Q: A cysteine on one of the target's loops lies against the binder's second helix. What are these two proteins?

A: The target is the DsbD N-terminal domain-containing thiol:disulfide interchange protein from Mucilaginibacter sp. PPCGB 2223, and the binder is a 67-residue minibinder. Every structure and binding effect here is computed, not measured.

Target: MFLALLCCCQTICLGQILKPVKWSYASKKLDEHHAVIYFKADIDDGWHIYSLNQPDGGPKKTTFVLNRNTGFTANGKPIEPKPKKHFEKAFGIYVYYFEHSVIFQQKILIKKPQTTIKGTLTFMVCNNHQCLSPEDIEFAIPIN

Starting binder: MEELKKPPKNLEEFKSYLEEIIKSAKSKKEMRDRIIYLKSEFAKNEPEKLSEEEQEEMRRLYRKALA

Folding the sequences together gives this model.
């Protein structure tokens, strides 16, 4: 059963390969001085990530930290769609979260041509039974 | 960061894990992330019901550790 053995080997590594969230990035140049960058999370069924505005004392909120660069500045705060809301009895707080798919946006003021936006995103993913540790992902998003 | 082998079932186990995190974390960021993970796992795993006093103590410990 060669395929079964390959699955077993991959299952042994699944604790390190279990990635219920896939991040992808895009940019849109609006004019010589304005762009938007996009962060898309595709989230496996049953899993969820947390709002940019998730209060302290609960799960870790999603954040995007852009590295400082003379080629651009962030134009305002990141934008999220309306999250779902759930009261978490065990901790006495509301959690604000996204399932399935979510797109976050960051407006950019372009200072130099051919700018690449680098930084770190942080997120935490849970299902109804477990959480994974918060994860940091480095990104680089060219403005074309 | 490492997944918990067994989620804490009560406040005593939570405190024990918290002390281990404080002793072993190599940066403030690592410590904070592991503590957030610990609290989130505790919440997800149907811990023993805590009295109001025990809940307050857990919140106090969590807040102090993250300060």
């Amino acid at each position: 059963m060669f395929l079964a053995l390959l699955c077993c080997c991959q299952t042994i590594c699944l604790g390190q390969i279990l990635k219920p969230v896939k991040w992808s990035y895009a940019s849109k140049k609006l004019d010589e001085h304005h762009a938007v960058i996009y962060f898309k999370a595709d989230i496996d069924d049953g899993w969820h990530i947390y709002s940019l505005n998730q209060p302290d004392g609960g799960p870790k909120k999603t954040t995007f930290v852009l590295n400082r660069n003379t080629g651009f500045t962030a134009n305002g705060k990141p934008i999220e769609p309306k999250p779902k809301k759930h009261f978490e009895k065990a901790f006495g707080i509301y959690v604000y979260y996204f399932e399935h798919s979510v797109i976050f946006q960051q407006k950019i003021l372009i200072k130099k041509p051919q700018t690449t936006i680098k930084g770190t995103l942080t997120f935490m993913v849970c299902n109804n039974h477990q959480c994974l540790s918060p994860e940091d992902i480095e990104f680089a998003i060219p403005i074309n | 960061m490492e997944e918990l082998k067994k989620p804490p079932k009560n406040l005593e186990e939570f405190k024990s894990y918290l002390e281990e995190i404080i002793k072993s974390a190599k940066s403030k960021k690592e410590m904070r992330d592991r503590i957030i993970y610990l609290k989130s796992e505790f919440a997800k795993n149907e811990p023993e019901k805590l009295s109001e006093e025990e809940q307050e103590e857990m919140r106090r410990l969590y807040r102090k550790a993250l300060a």

That cysteine is the target's Cys131. Helix 2 also reaches the target's Lys60, Phe91 and Asp136. Mutations are always in the binder, each variant built on and compared with the current lead, initially the starting design.

Q: Glu3, in the binder's opening loop, rests on target Leu132. Does E3K make a better binder?

A: No, it is predicted to be about the same and is not kept. Lys3 only grazes target Gln130, while binder Lys44 picks up target Asn128. The charge at position 3 seems to matter little.

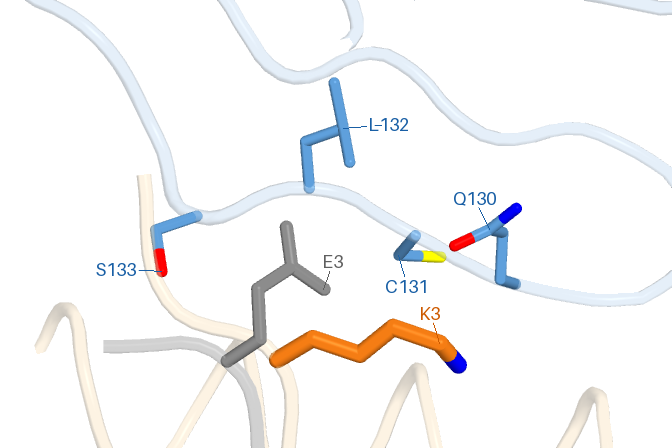
E3K near target Gln130 and Leu132, with old side chains gray, new ones orange and target residues blue in all close-ups. Only one of the repeated predictions is pictured each time, with dashes for its possible hydrogen bonds; the text follows the consensus of the predictions, so the two can differ.

Q: Binder Met1 touches target Pro134, and Tyr62 in helix 3 touches Gly57. Lys44 in helix 2 meets target His129 and Cys131 and hydrogen-bonds to Asn127's backbone. Does M1T+K44V+Y62T strengthen the hold?

A: No, predicted binding gets far weaker, with no reliable pose. Valine's side chain cannot make lysine's hydrogen bond, but any of the three could be responsible.

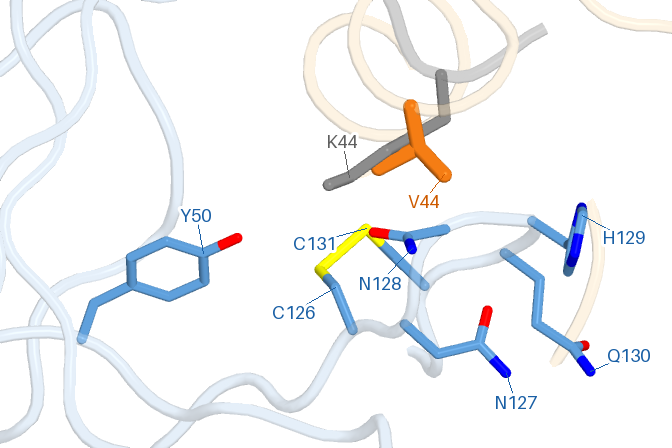
K44V beside target Asn127, His129 and Cys131.

Q: Should I prioritize E3A+K29R+A43M? Besides Glu3 on Leu132, it alters helix 2's Lys29, salt-bridged to target Asp136, and Ala43, against target Phe91.

A: No, expected binding falls steeply and the placement becomes uncertain. Arginine keeps the charge and methionine might crowd Phe91, but their effects cannot be separated.

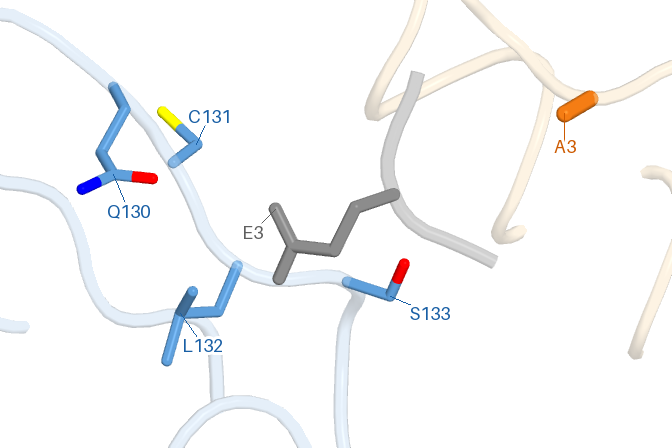
E3A overlaid on the lead's pose, near target Leu132.

Q: Binder Ser40, midway along the helix 2 contact face, sits on target Cys131. Predict the outcome of S40V on complex formation.

A: It is predicted to be strongly disfavoured, without a trustworthy pose. This spot probably has little room for a branched side chain, and valine also suits helices poorly.

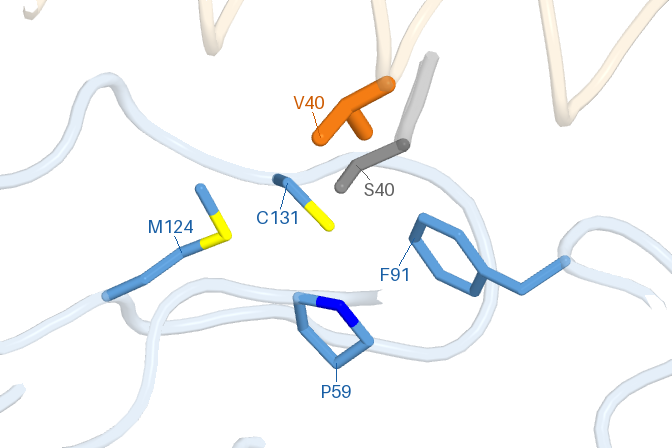
S40V among target Pro59, Phe91, Met124 and Cys131.

Q: Binder Asp33 pairs with target Lys60 and touches Pro134, though it lies near the like-charged Asp136. Phe42 has no steady contact, and Tyr62 meets Gly57. Does D33M+F42D+Y62L enhance affinity?

A: No, predicted affinity is greatly diminished, and no clear complex emerges. Losing the salt bridge could contribute, as could removing two aromatic rings.

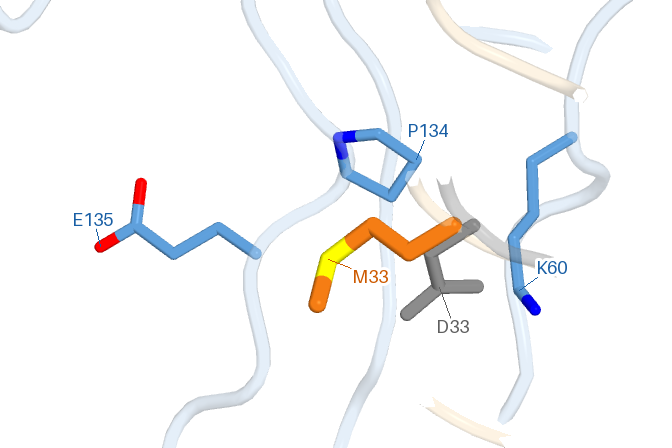
D33M overlaid on the lead's pose, near target Lys60 and Pro134.

Q: Binder Lys39, in helix 2, lies against target Phe91. Say whether K39L hurts or helps.

A: It hurts badly in the prediction, leaving the pose unresolved. Leucine ought to suit an aromatic neighbour, so its shorter, branched shape may be the problem.

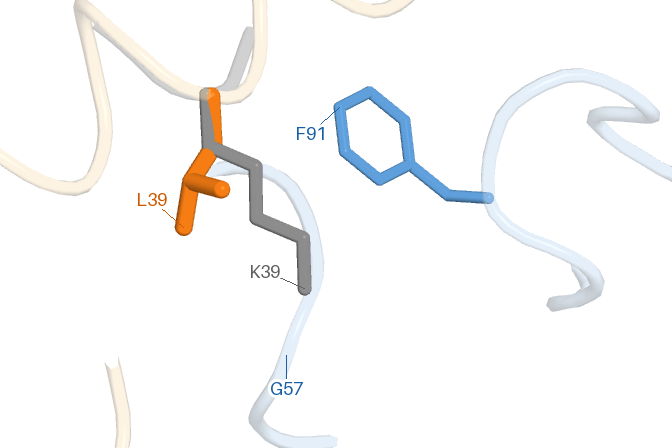
K39L overlaid on the lead's pose, near target Gly57 and Phe91.

Q: Does E3N+K29A+F42L make a better binder? It replaces Glu3 on Leu132, Lys29 paired with Asp136, and Phe42, which lacks a steady partner.

A: No, a far worse one is predicted, with no dependable placement. Alanine cannot form the salt bridge, a plausible but unisolated cause.

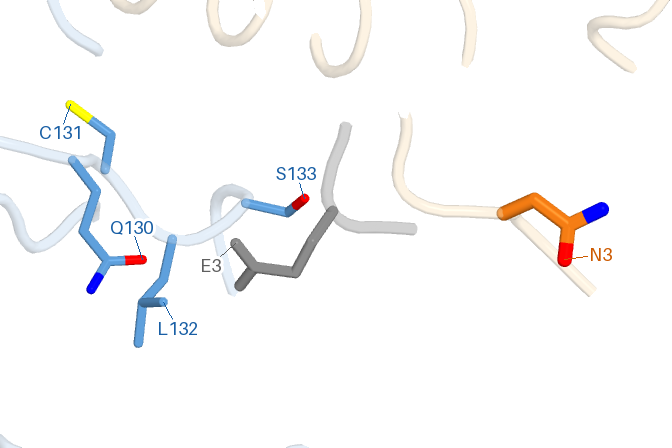
E3N overlaid on the lead's pose, near target Leu132.

Q: Binder Glu2 brushes target Ser133, Ile36 nestles against Pro59, Lys60 and Met124, and Ser40 meets Cys131. Does E2R+I36V+S40G strengthen the hold?

A: No, modelled binding weakens greatly and the pose is uncertain. Two shrunken side chains may underfill the interface, and glycine may loosen the helix, though blame cannot be assigned.

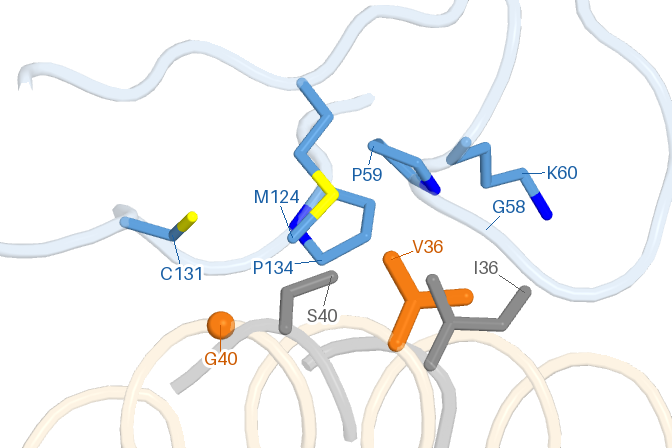
I36V and S40G overlaid on the lead's pose, near target Pro59, Met124 and Cys131.

Q: Should I prioritize A43Y, at the binder alanine touching target Phe91?

A: No, predicted binding drops sharply, with no convincing pose. Aromatic rings can stack, but a gap that fits alanine is probably too narrow for tyrosine.

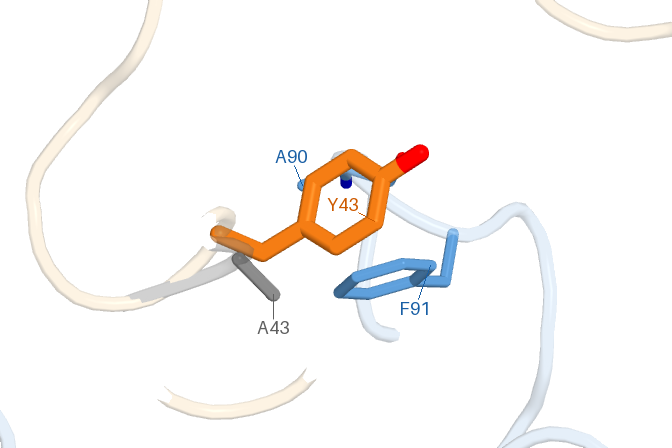
A43Y overlaid on the lead's pose, near target Ala90 and Phe91.

Q: Predict the outcome of K39M, at the binder lysine against target Phe91.

A: Complex formation is predicted to be strongly favoured, and this becomes the current lead. Met39 still contacts Phe91. Methionine is unbranched and flexible like lysine but uncharged, so it probably follows the ring in a way leucine cannot.

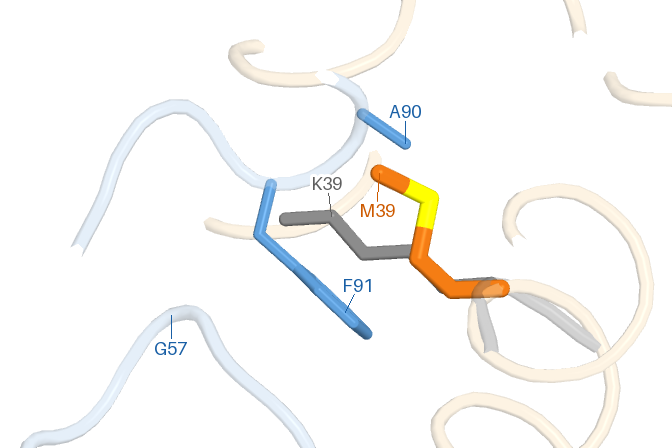
K39M beside target Gly57, Ala90 and Phe91.

Q: Binder Asp33 still pairs with target Lys60 and touches Pro134. Does D33V enhance affinity?

A: No, computed affinity is greatly diminished, and the binder has no reliable placement. As a lone mutation, it suggests that the salt bridge matters, though valine's shape may also count.

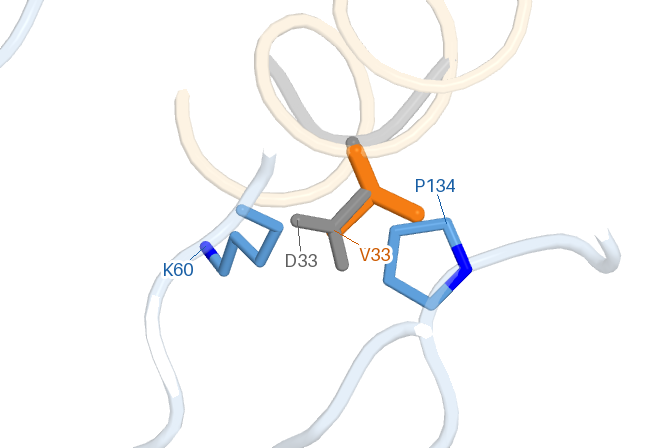
D33V overlaid on the lead's pose, near target Lys60 and Pro134.

Q: In the current lead, Glu3 hydrogen-bonds to target Ser133. Helix 2's Tyr37 covers Met124 and Cys131 through Ser133, while Glu41 touches Gln130 and bonds to Cys131's backbone. Does E3Q+Y37H+E41N hurt or help?

A: It is predicted to help, and all three carry forward. Gln3 has no steady contact, and Asn41 keeps the backbone bond. His37 trades Met124 for Pro134 and hydrogen-bonds to the backbones of Cys131 and Ser133. Binder Met58 also reaches target Ala90. Compact polar groups may suit this exposed backbone, but no single mutation can take the credit.

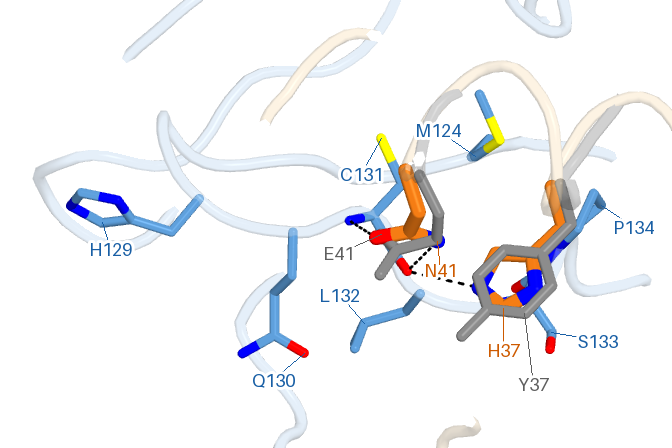
Y37H and E41N along target Cys131, Leu132, Ser133 and Pro134.

Q: Binder Asn45, in the loop after helix 2, skims target His129. Does N45Q make a better binder?

A: No, the prediction is little different, so the current lead stands. Gln45 skims His129 too, and the longer amide apparently finds nothing more to hold.

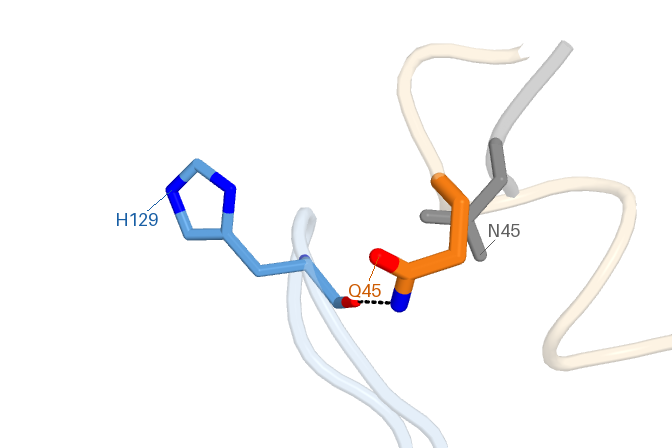
N45Q beside target His129.

Q: Binder Leu11, in helix 1, makes no steady target contact. Does L11P strengthen the hold?

A: Yes, predicted binding strengthens, giving a new current lead. Pro11 has no steady contact either. Binder Glu2 gains a hydrogen bond to target Ser133, while Met58's contact and Arg59's backbone bond with target Ala90 disappear. These shifts do not explain the gain; proline may stabilize the start of the helix.

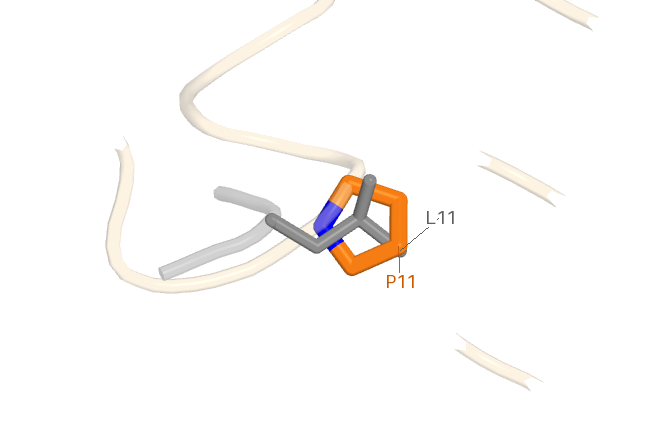
L11P, with no target residue close enough to draw.

Q: Should I prioritize P47F? Binder Pro47, in the loop before helix 3, touches target Ala90.

A: No, expected binding falls. Phe47 still meets Ala90, but binder Ser40 loses target Met124, Ala43 loses Phe91, and Lys44 loses a hydrogen bond to His48. A bulky ring replacing rigid proline may nudge helix 2 out of position.

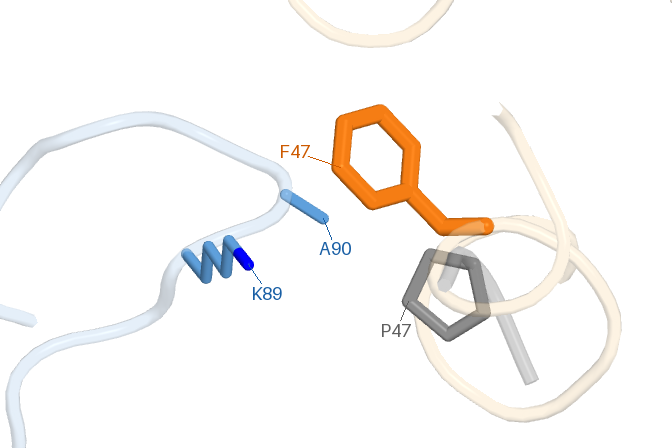
P47F beside target Lys89 and Ala90.

Q: Binder Asn41 bonds to Cys131's backbone, and Arg63 grazes Phe91. Lys44 lies along target Cys126 through Cys131, bonding to His48 and Asn127's backbone. Predict the outcome of N41Y+K44R+R63N.

A: Complex formation is predicted to be heavily disfavoured, with no settled pose. Larger side chains at 41 and 44 may crowd the cysteine loop, though neither is tested alone.

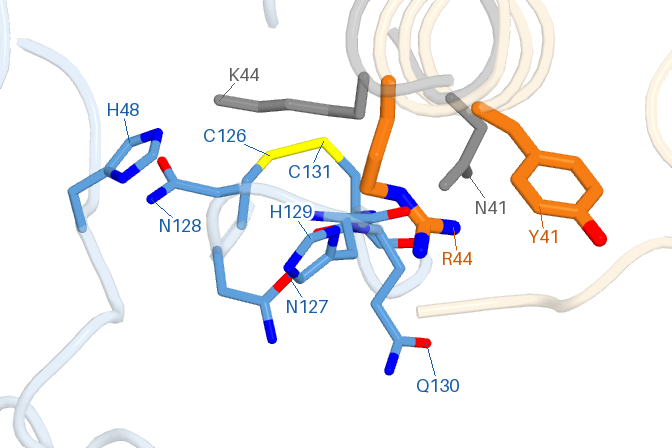
N41Y and K44R overlaid on the lead's pose, near target His48, Asn127 and Cys131.

Q: Binder Lys29 and Asp33 form their salt bridges, while Arg59 in helix 3 touches target Ala90 and Phe91 and bonds to Lys89's backbone. Does K29R+D33G+R59Y enhance affinity?

A: No, predicted affinity is much lower and the pose is doubtful. Losing Asp33 again fits the D33V result, but the other mutations may contribute.

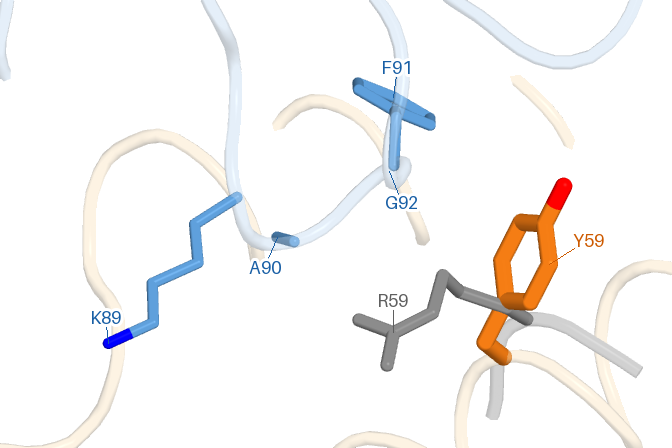
R59Y beside target Lys89, Ala90 and Phe91.

Q: Does D33P+R59E+R63I hurt or help? It replaces Asp33 at Lys60, Arg59 along Lys89 through Phe91, and Arg63 at Phe91's edge.

A: It is predicted to hurt severely, with no credible pose. Proline removes the salt bridge and could kink helix 2, while glutamate cannot donate arginine's hydrogen bond. Their shares are unknown.

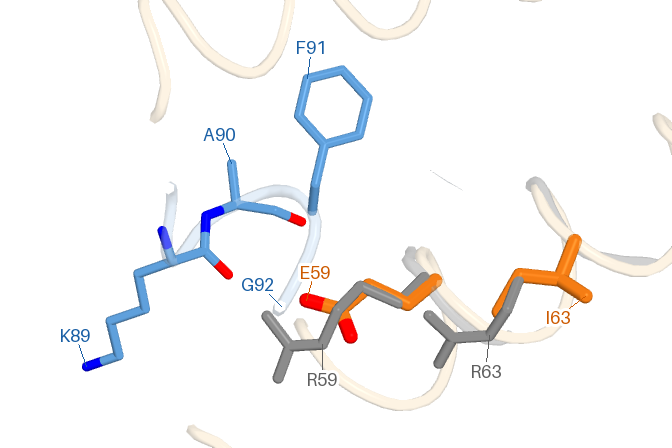
R59E and R63I overlaid on the lead's pose, near target Lys89, Ala90 and Phe91.

Q: Which design is best overall?

A: The one carrying E3Q+L11P+Y37H+K39M+E41N. It is predicted to bind far better than the start, with a confidently modelled interface.

Final binder: MEQLKKPPKNPEEFKSYLEEIIKSAKSKKEMRDRIIHLMSNFAKNEPEKLSEEEQEEMRRLYRKALA

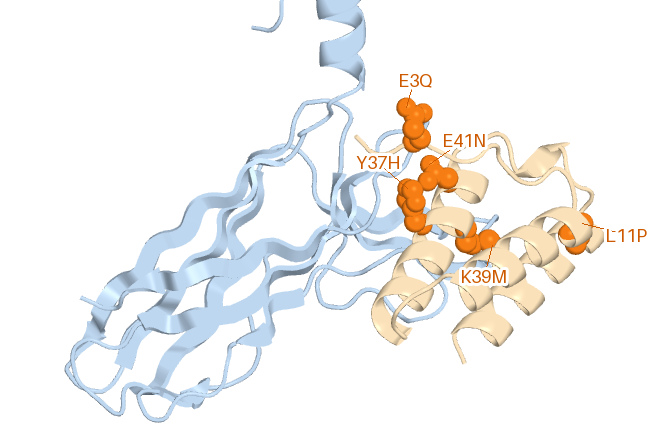
The final complex, with target pale blue, binder pale orange and mutated side chains as orange spheres.

Q: What does this target want from a binder?

A: The predictions favor a closely fitted helix 2. Target Phe91 prefers flexible, uncharged methionine at binder position 39, with small Ala43 alongside. The Cys131 loop suits small Ser40 and hydrogen bonding from His37, Asn41 and Lys44, although those three are only varied in combinations.

Binder Asp33, opposite target Lys60, appears worth keeping. With less direct evidence, so do Lys29 opposite Asp136, hydrophobic Ile36 against Pro59 and Met124, and Arg59 and Tyr62 around Phe91. Proline is favored at 11 and 47, while 3 and 45 tolerate the polar replacements tried.

The predictions argue against branched replacements at 33, 39 or 40, and against large rings at 43 or 47.